Interviewer: The target is a bacterial chemotaxis protein, with this sequence: MVTVDTAWTQQALDSLRVVRRKLYAIPESELGAMSLDDQVKYGDSLHQTGLAILKLEAAKLKGVNDQFKEKEEGLKDAAVRLESDASALADAVKIIRVISDGIKLVTNIVTLLR

The starting minibinder is: DRREYIRLFRAFFREFDAILDAVLEQVASGSITKKEARRLVRKQKKKRKRRFSKNGPVPPGDPDFKRFDLALRLLRDL

Predicted starting complex, target first:
């Protein structure tokens, strides 16, 4: 198997791991006090971030298709931007909402991976 | 009740993420083979299924099991 590892995929992975870490850092007491809608966004954000990480790790090992390759820089930019936006915030609800919105762009590109 | 659900949900994701991160990193570095990685993931999935069977049925659509199944598929395709 030919391993395809580009700096952009690795940068996206690094940023998404930070995003995942921020979701896990939110105190349970704050999560419990949130609206149902924000709790649902939290669960979805955690799930989608984890799926993206898993698919990108697999892509490093098995290679990527041409459609993904064309969007790889955009993926890196989206993931880095998401990390930056989430890291600039202290409020748990704002962090969740930013991640919930921003992870959609990452997910759209990652769905090009098989 | 929602607080307890979220706490359990997060704990399951955190444990699963840690196992998969370690397994995939070891495959990428060459420390274990993809066959060894699949064995470890299957073992963890079976262990968690047995635990839930003893304490009640596993809920349909459990994200933990979807991630196990995805991980096994990705490791199979390598």
């Amino acid at each position: 198997m030919v391993t395809v590892d580009t700096a952009w995929t690795q940068q996206a992975l690094d940023s998404l791991r930070v995003v995942r870490r921020k979701l896990y850092a939110i105190p349970e007491s704050e999560l419990g006090a949130m609206s149902l809608d924000d709790q649902v966004k939290y669960g979805d954000s955690l799930h989608q971030t984890g799926l993206a990480i898993l698919k990108l790790e697999a892509a490093k090992l098995k290679g990527v298709n041409d459609q993904f390759k064309e969007k790889e820089e955009g993926l890196k930019d989206a993931a880095v931007r998401l990390e930056s936006d989430a890291s600039a915030l202290a409020d748990a609800v704002k962090i969740i909402r930013v991640i919930s919105d921003g992870i959609k762009l990452v997910t759209n590109i990652v769905t090009l991976l098989r | 009740d929602r607080r307890e659900y979220i706490r359990l949900f997060r704990a399951f994701f955190r444990e699963f993420d840690a196992i998969l991160d370690a397994v995939l990193e070891q495959v990428a570095s060459g420390s274990i083979t993809k066959k060894e990685a699949r064995r470890l993931v299957r073992k963890q999935k079976k262990k968690r299924k047995r635990r839930f069977s003893k304490n009640g049925p596993v809920p349909p659509g459990d994200p933990d099991f979807k991630r196990f199944d995805l991980a096994l598929r990705l490791l199979r395709d390598l």

Designer: All structures and binding outcomes here come from a model's predictions rather than from measurement.

Interviewer: What does p.Phe13His do in the binder's first helix?

Designer: It is predicted to improve binding, and becomes the working design. Histidine keeps the backbone hydrogen bond to target Tyr24 and the packing on Leu46, and also reaches His47. A more polar ring may suit this partly polar patch, although binder Arg67 loses its hydrogen bonds there.

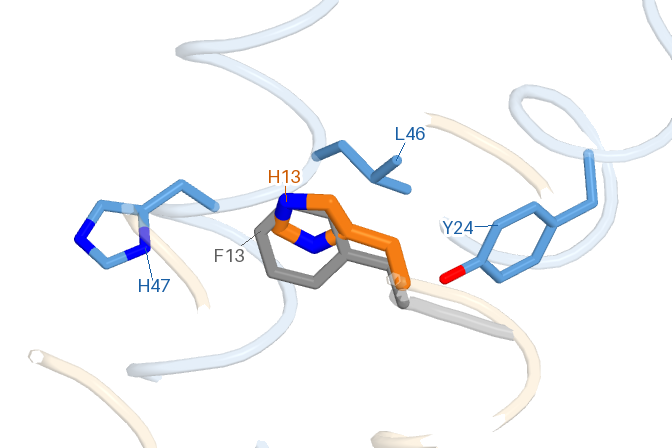
The p.Phe13His swap near Tyr24, Leu46 and His47, with the old side chain gray, the new one orange and target residues blue. Each close-up shows one of several predicted models, with close polar atoms joined by dashes; only those that persist from model to model count as bonds in the text.

Interviewer: And p.Arg10Met with p.Asp17Val, in the same helix?

Designer: They are expected to hurt badly and are dropped. The model cannot place the binder with confidence. Binder Arg10 and Asp17 had formed salt bridges with target Glu28 and Arg20, respectively, plus hydrogen bonds around Tyr24. Hydrophobic side chains cannot supply these, though either swap could be responsible.

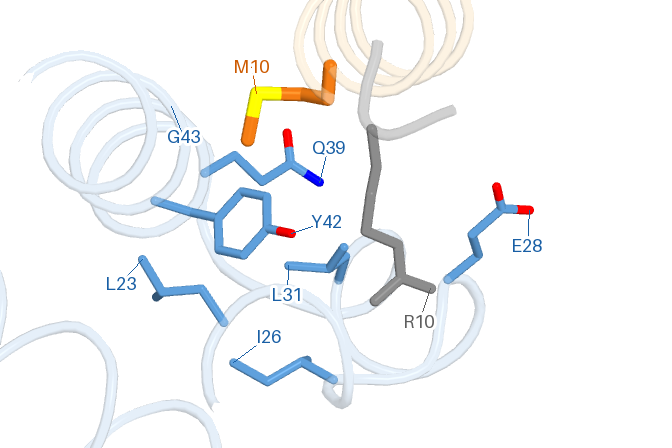
The p.Arg10Met swap among target Ile26, Glu28, Leu31 and Tyr42.

Interviewer: What about p.Ile6Phe and p.Leu24Phe?

Designer: This pair is predicted to be advantageous and joins the working design. Binder Phe6 keeps target Leu31 and Tyr42 and adds Gln39. Binder Phe24 extends from target Leu54 and Glu57 to Ala58 and Leu61. Larger rings probably cover these surfaces better.

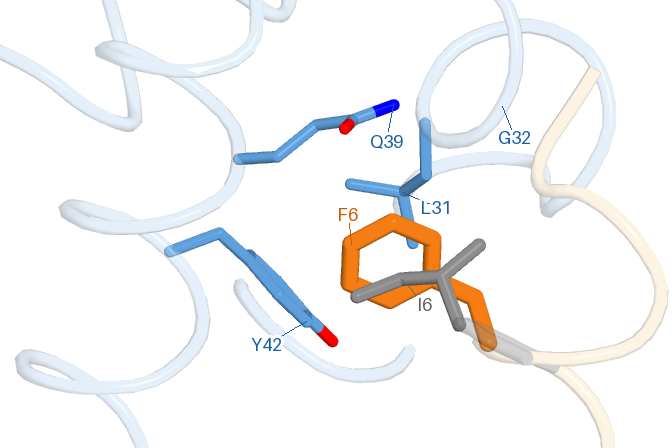
The p.Ile6Phe swap beside target Leu31, Gln39 and Tyr42.

Interviewer: How do p.Arg2His and p.Leu20Pro fare?

Designer: By the model, the binder is far less likely to bind, so neither stays. Near the binder's tip, His2 only grazes target Gln39, losing arginine's hydrogen bonds to it and Gly32. Binder Pro20 still touches target Leu54, but proline may disrupt the first helix.

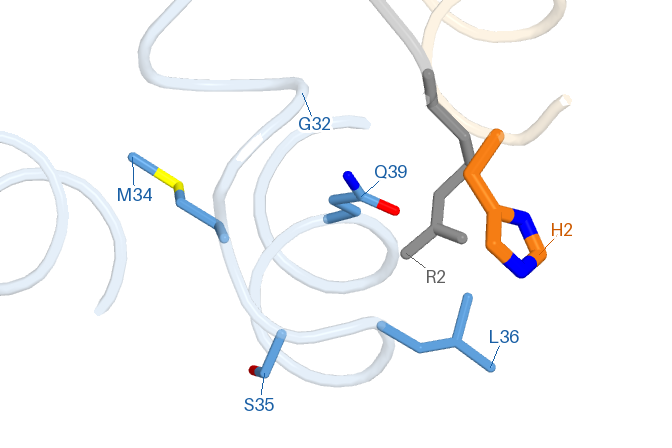
The p.Arg2His swap near target Gly32 and Gln39.

Interviewer: Suppose we take p.Arg10Lys and, in the third helix, p.Arg67Tyr?

Designer: That is predicted to impair binding and is set aside. Binder Lys10 retains the salt bridge to target Glu28 but loses Leu23, Leu31 and Tyr42. Binder Tyr67 leaves target Leu54 for His47, Gly50 and Leu51, hydrogen bonding to His47. These new contacts bring no net benefit.

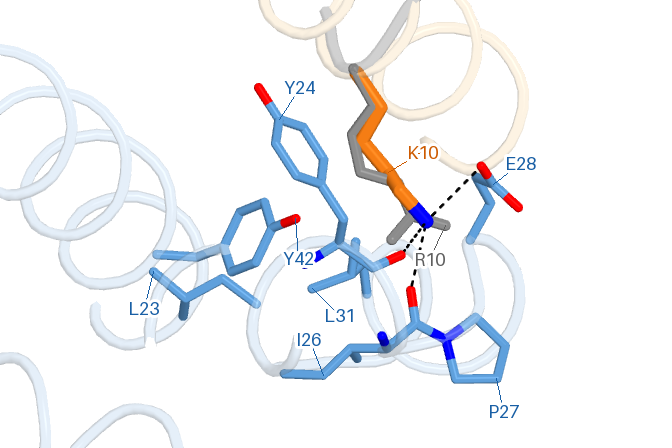
The p.Arg10Lys swap beside target Tyr24, Ile26 and Glu28.

Interviewer: And p.Arg3Tyr with p.Arg67Tyr?

Designer: The combination is expected to hurt, leaving the working design unchanged. In the first helix, Tyr3 keeps target Glu28 and trades Ser29 for Gly32. Binder Tyr67 rests on target Gly50, Leu51 and Leu54. Both setbacks share Tyr67, which casts suspicion on it without isolating it.

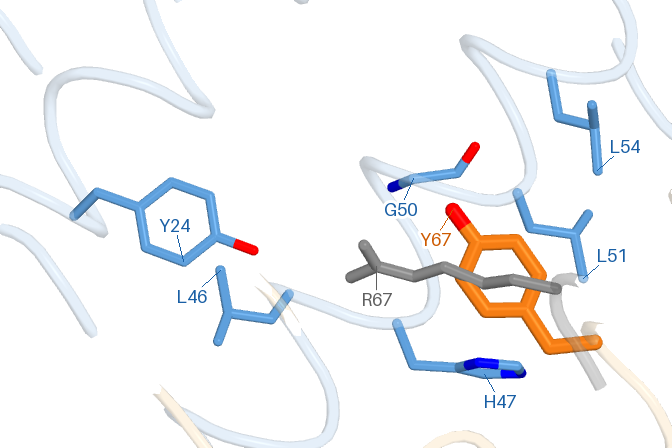
The p.Arg67Tyr swap near target Gly50, Leu51 and Leu54.

Interviewer: What happens with p.Arg3Asn and p.Asp21Arg?

Designer: They are predicted to be damaging and are discarded. Binder Asn3 only brushes target Glu28 and Ser29, where arginine packed. At binder position 21, a salt bridge to target Arg20 gives way to a positive charge beside target Arg17 and Arg20. That repulsion may outweigh escaping the like charge of target Glu57.

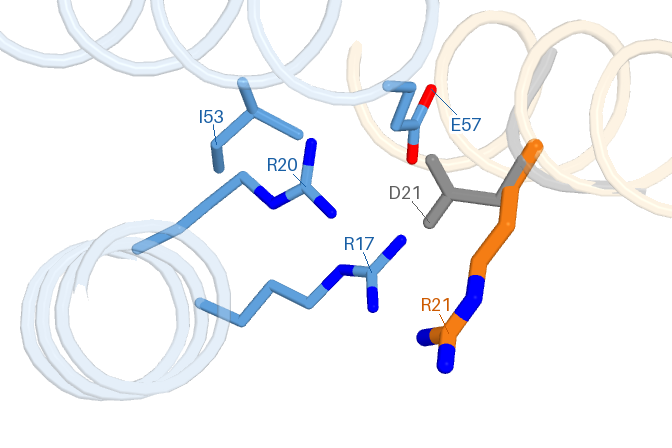
The p.Asp21Arg swap among target Arg17, Arg20 and Glu57.

Interviewer: What does p.Ala28Val do alone?

Designer: It makes binding less likely, by the model, so alanine stays. This first-helix residue goes from skimming target Leu61 to packing on Lys60 and Leu61. The contacts don't clearly explain the loss, but a branched side chain may fit the helix less comfortably.

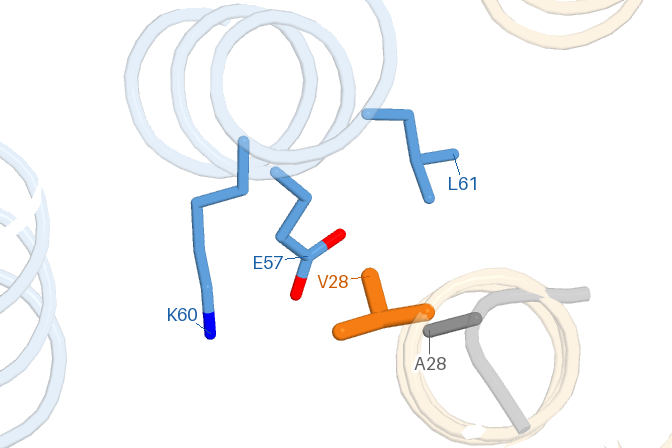
The p.Ala28Val swap beside target Lys60 and Leu61.

Interviewer: How about p.Arg3Glu with p.Phe6Leu?

Designer: They are predicted to be tolerated, with no gain, and are not kept. Binder Glu3 shifts from target Glu28 and Ser29 to Gly32. Binder Leu6 holds target Leu31 and Gln39 but loses Tyr42, suggesting that position 6 need not be aromatic.

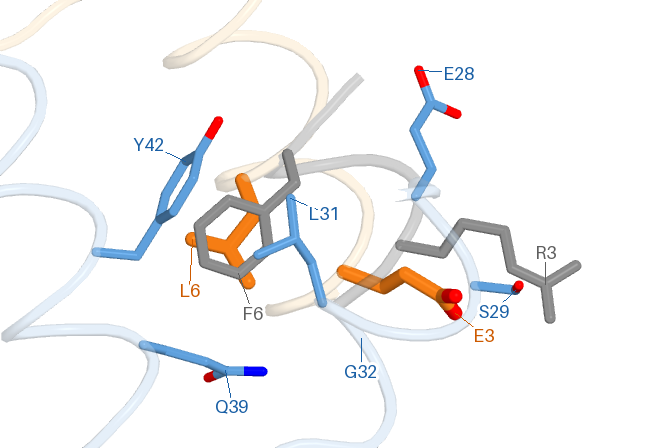
The p.Phe6Leu and p.Arg3Glu swaps near target Glu28, Leu31, Gly32, Gln39 and Tyr42.

Interviewer: And p.Phe9Val with p.Leu78Met?

Designer: Together they are predicted to impair binding, so both are dropped. In the first helix, Phe9 lay against target Tyr42, Gly43 and Leu46, whereas valine makes no lasting contact. That seems the likelier cause, since Met78, at the binder's end, preserves leucine's packing on target Leu61 and Lys62.

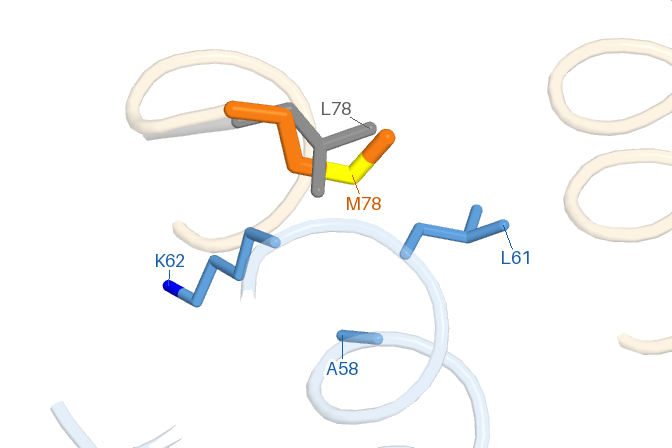
The p.Leu78Met swap beside target Leu61 and Lys62.

Interviewer: What about p.Arg3Glu by itself?

Designer: It is expected to make little difference, and Arg3 stays. Both side chains lie against target Glu28 and Ser29, so charge seems unimportant at this spot.

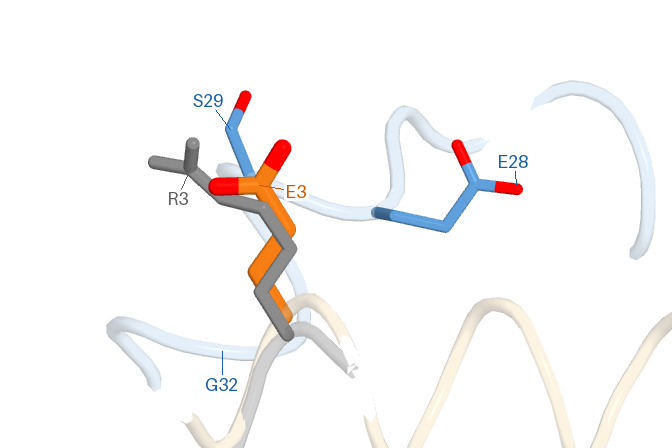
The p.Arg3Glu swap near target Glu28, Ser29 and Gly32.

Interviewer: Where do p.Arg10Val and p.Ala28Ile lead?

Designer: To a design predicted to be less likely to bind, which is set aside. Binder Val10 touches only target Tyr42, giving up the Glu28 salt bridge and the hydrogen bonds to the Leu23, Tyr24 and Ile26 backbone. Binder Ile28 packs on target Lys60 and Leu61, as valine did. Both swaps may contribute.

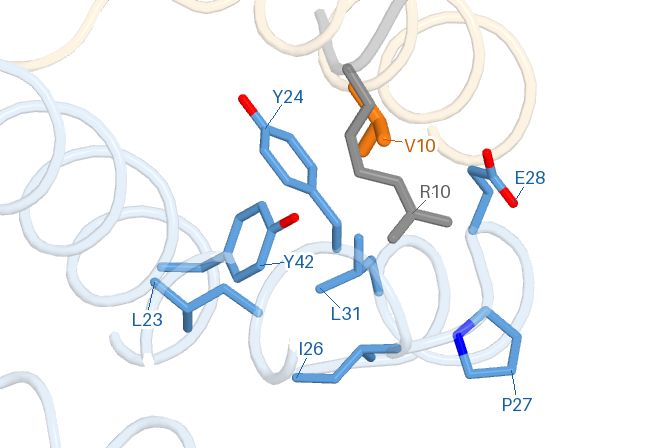
The p.Arg10Val swap among target Tyr24, Ile26, Glu28 and Tyr42.

Interviewer: What if p.Arg10Lys comes with p.Pro59Lys and p.Asp62Pro?

Designer: The trio is expected to help and enters the working design. Binder Lys10 again gives up some of arginine's contacts but keeps the bonds to target Tyr24, Ile26 and Glu28. Binder positions 59, in a loop, and 62, in the third helix, have no sustained target contact before or after. They may reshape that region, since binder Asp64 gains a hydrogen bond to target His47, but no single swap can take the credit.

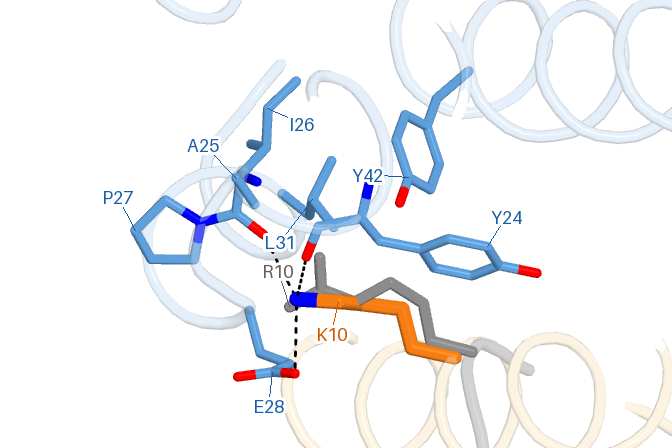
The p.Arg10Lys swap next to target Tyr24, Ile26 and Glu28.

Interviewer: And p.Asp17Leu, p.Val27Thr and p.Arg67Lys?

Designer: These are predicted to be severely damaging, and none is kept. Binder Leu17 still touches target Arg20 but loses that salt bridge and the hydrogen bond to Tyr24. In the first helix, Thr27 stays on target Leu61, while binder Lys67 trades target Gly50 for a hydrogen bond to His47. Losing Asp17 is the main suspect, having now featured in two large setbacks.

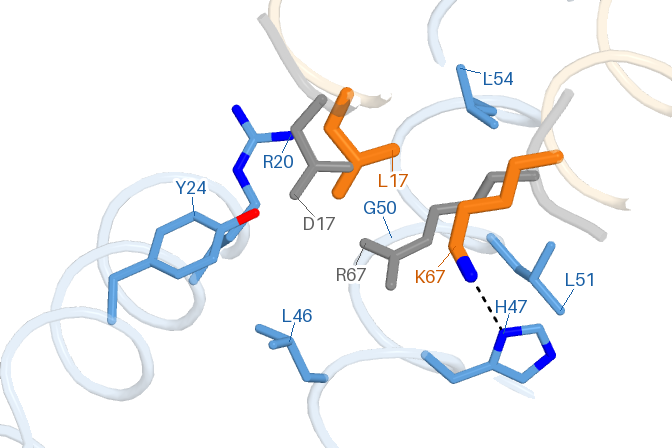
The p.Arg67Lys and p.Asp17Leu swaps near target Arg20, Tyr24, His47 and Leu54.

Interviewer: How does p.Arg3Glu do in this working design?

Designer: It is again predicted to be neutral and is not adopted. Packing on target Glu28 and Ser29 is unchanged.

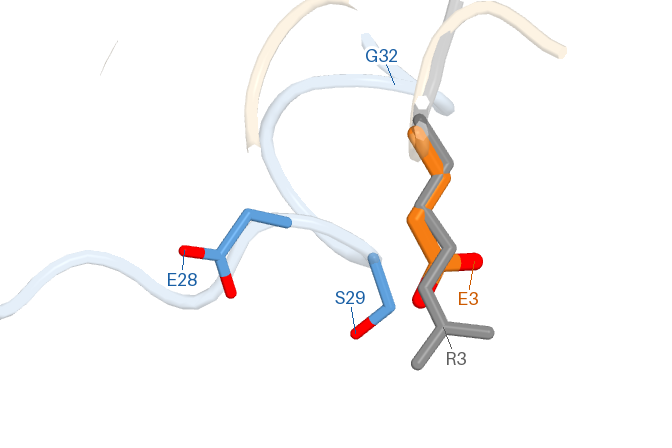
The p.Arg3Glu swap beside target Glu28 and Ser29.

Interviewer: What about p.Pro63Gln with p.Arg67Glu, both in the third helix?

Designer: They are predicted to improve binding and are carried forward. Binder Gln63 lightly touches target His47, where proline had no stable contact. Binder Glu67 keeps target Leu54, exchanges Gly50 for Leu51 and hydrogen bonds to His47 as binder Asp64 lets go. An acid may suit that histidine, but Tyr67 and Lys67 also bonded to it in losing designs, so the bond alone is no explanation.

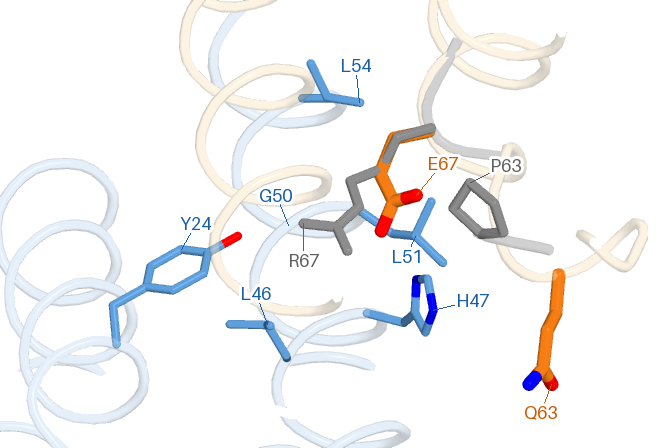
The p.Arg67Glu and p.Pro63Gln swaps near target His47, Leu51 and Leu54.

Interviewer: Which design is best overall?

Designer: That one, which is predicted to be far more likely to bind than the start. It carries p.Ile6Phe, p.Arg10Lys, p.Phe13His, p.Leu24Phe, p.Pro59Lys, p.Asp62Pro, p.Pro63Gln and p.Arg67Glu, and reads: DRREYFRLFKAFHREFDAILDAVFEQVASGSITKKEARRLVRKQKKKRKRRFSKNGPVKPGPQDFKEFDLALRLLRDL

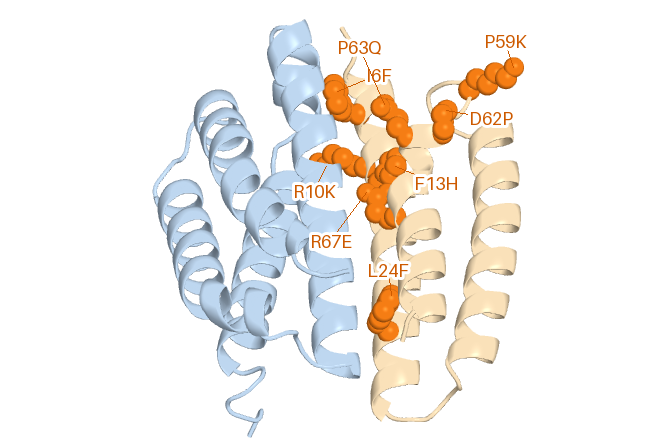
The whole final complex, with the target pale blue, the binder pale orange and side chains that differ from the start as orange spheres.

Interviewer: So what does this target want from a binder?

Designer: The predictions favor a helix with matched charges: lysine or arginine at binder position 10 for target Glu28 and the nearby backbone, and aspartates at 17 and 21 for target Arg20. Histidine is preferred to phenylalanine at binder position 13, beside target Tyr24.

They also favor sizeable hydrophobic side chains at binder positions 6 and 9, against target Leu31, Tyr42 and Leu46, and phenylalanine at 24, spanning target Leu54 to Leu61. Glutamate at binder position 67, accompanied by Gln63, does well beside target His47, and position 3 accepts either charge.

They argue against valine at binder position 28 and, less firmly because those swaps came in groups, against hydrophobic residues at 10 or 17, a positive charge at 21, a small residue at 9, proline at 20 and tyrosine at 67.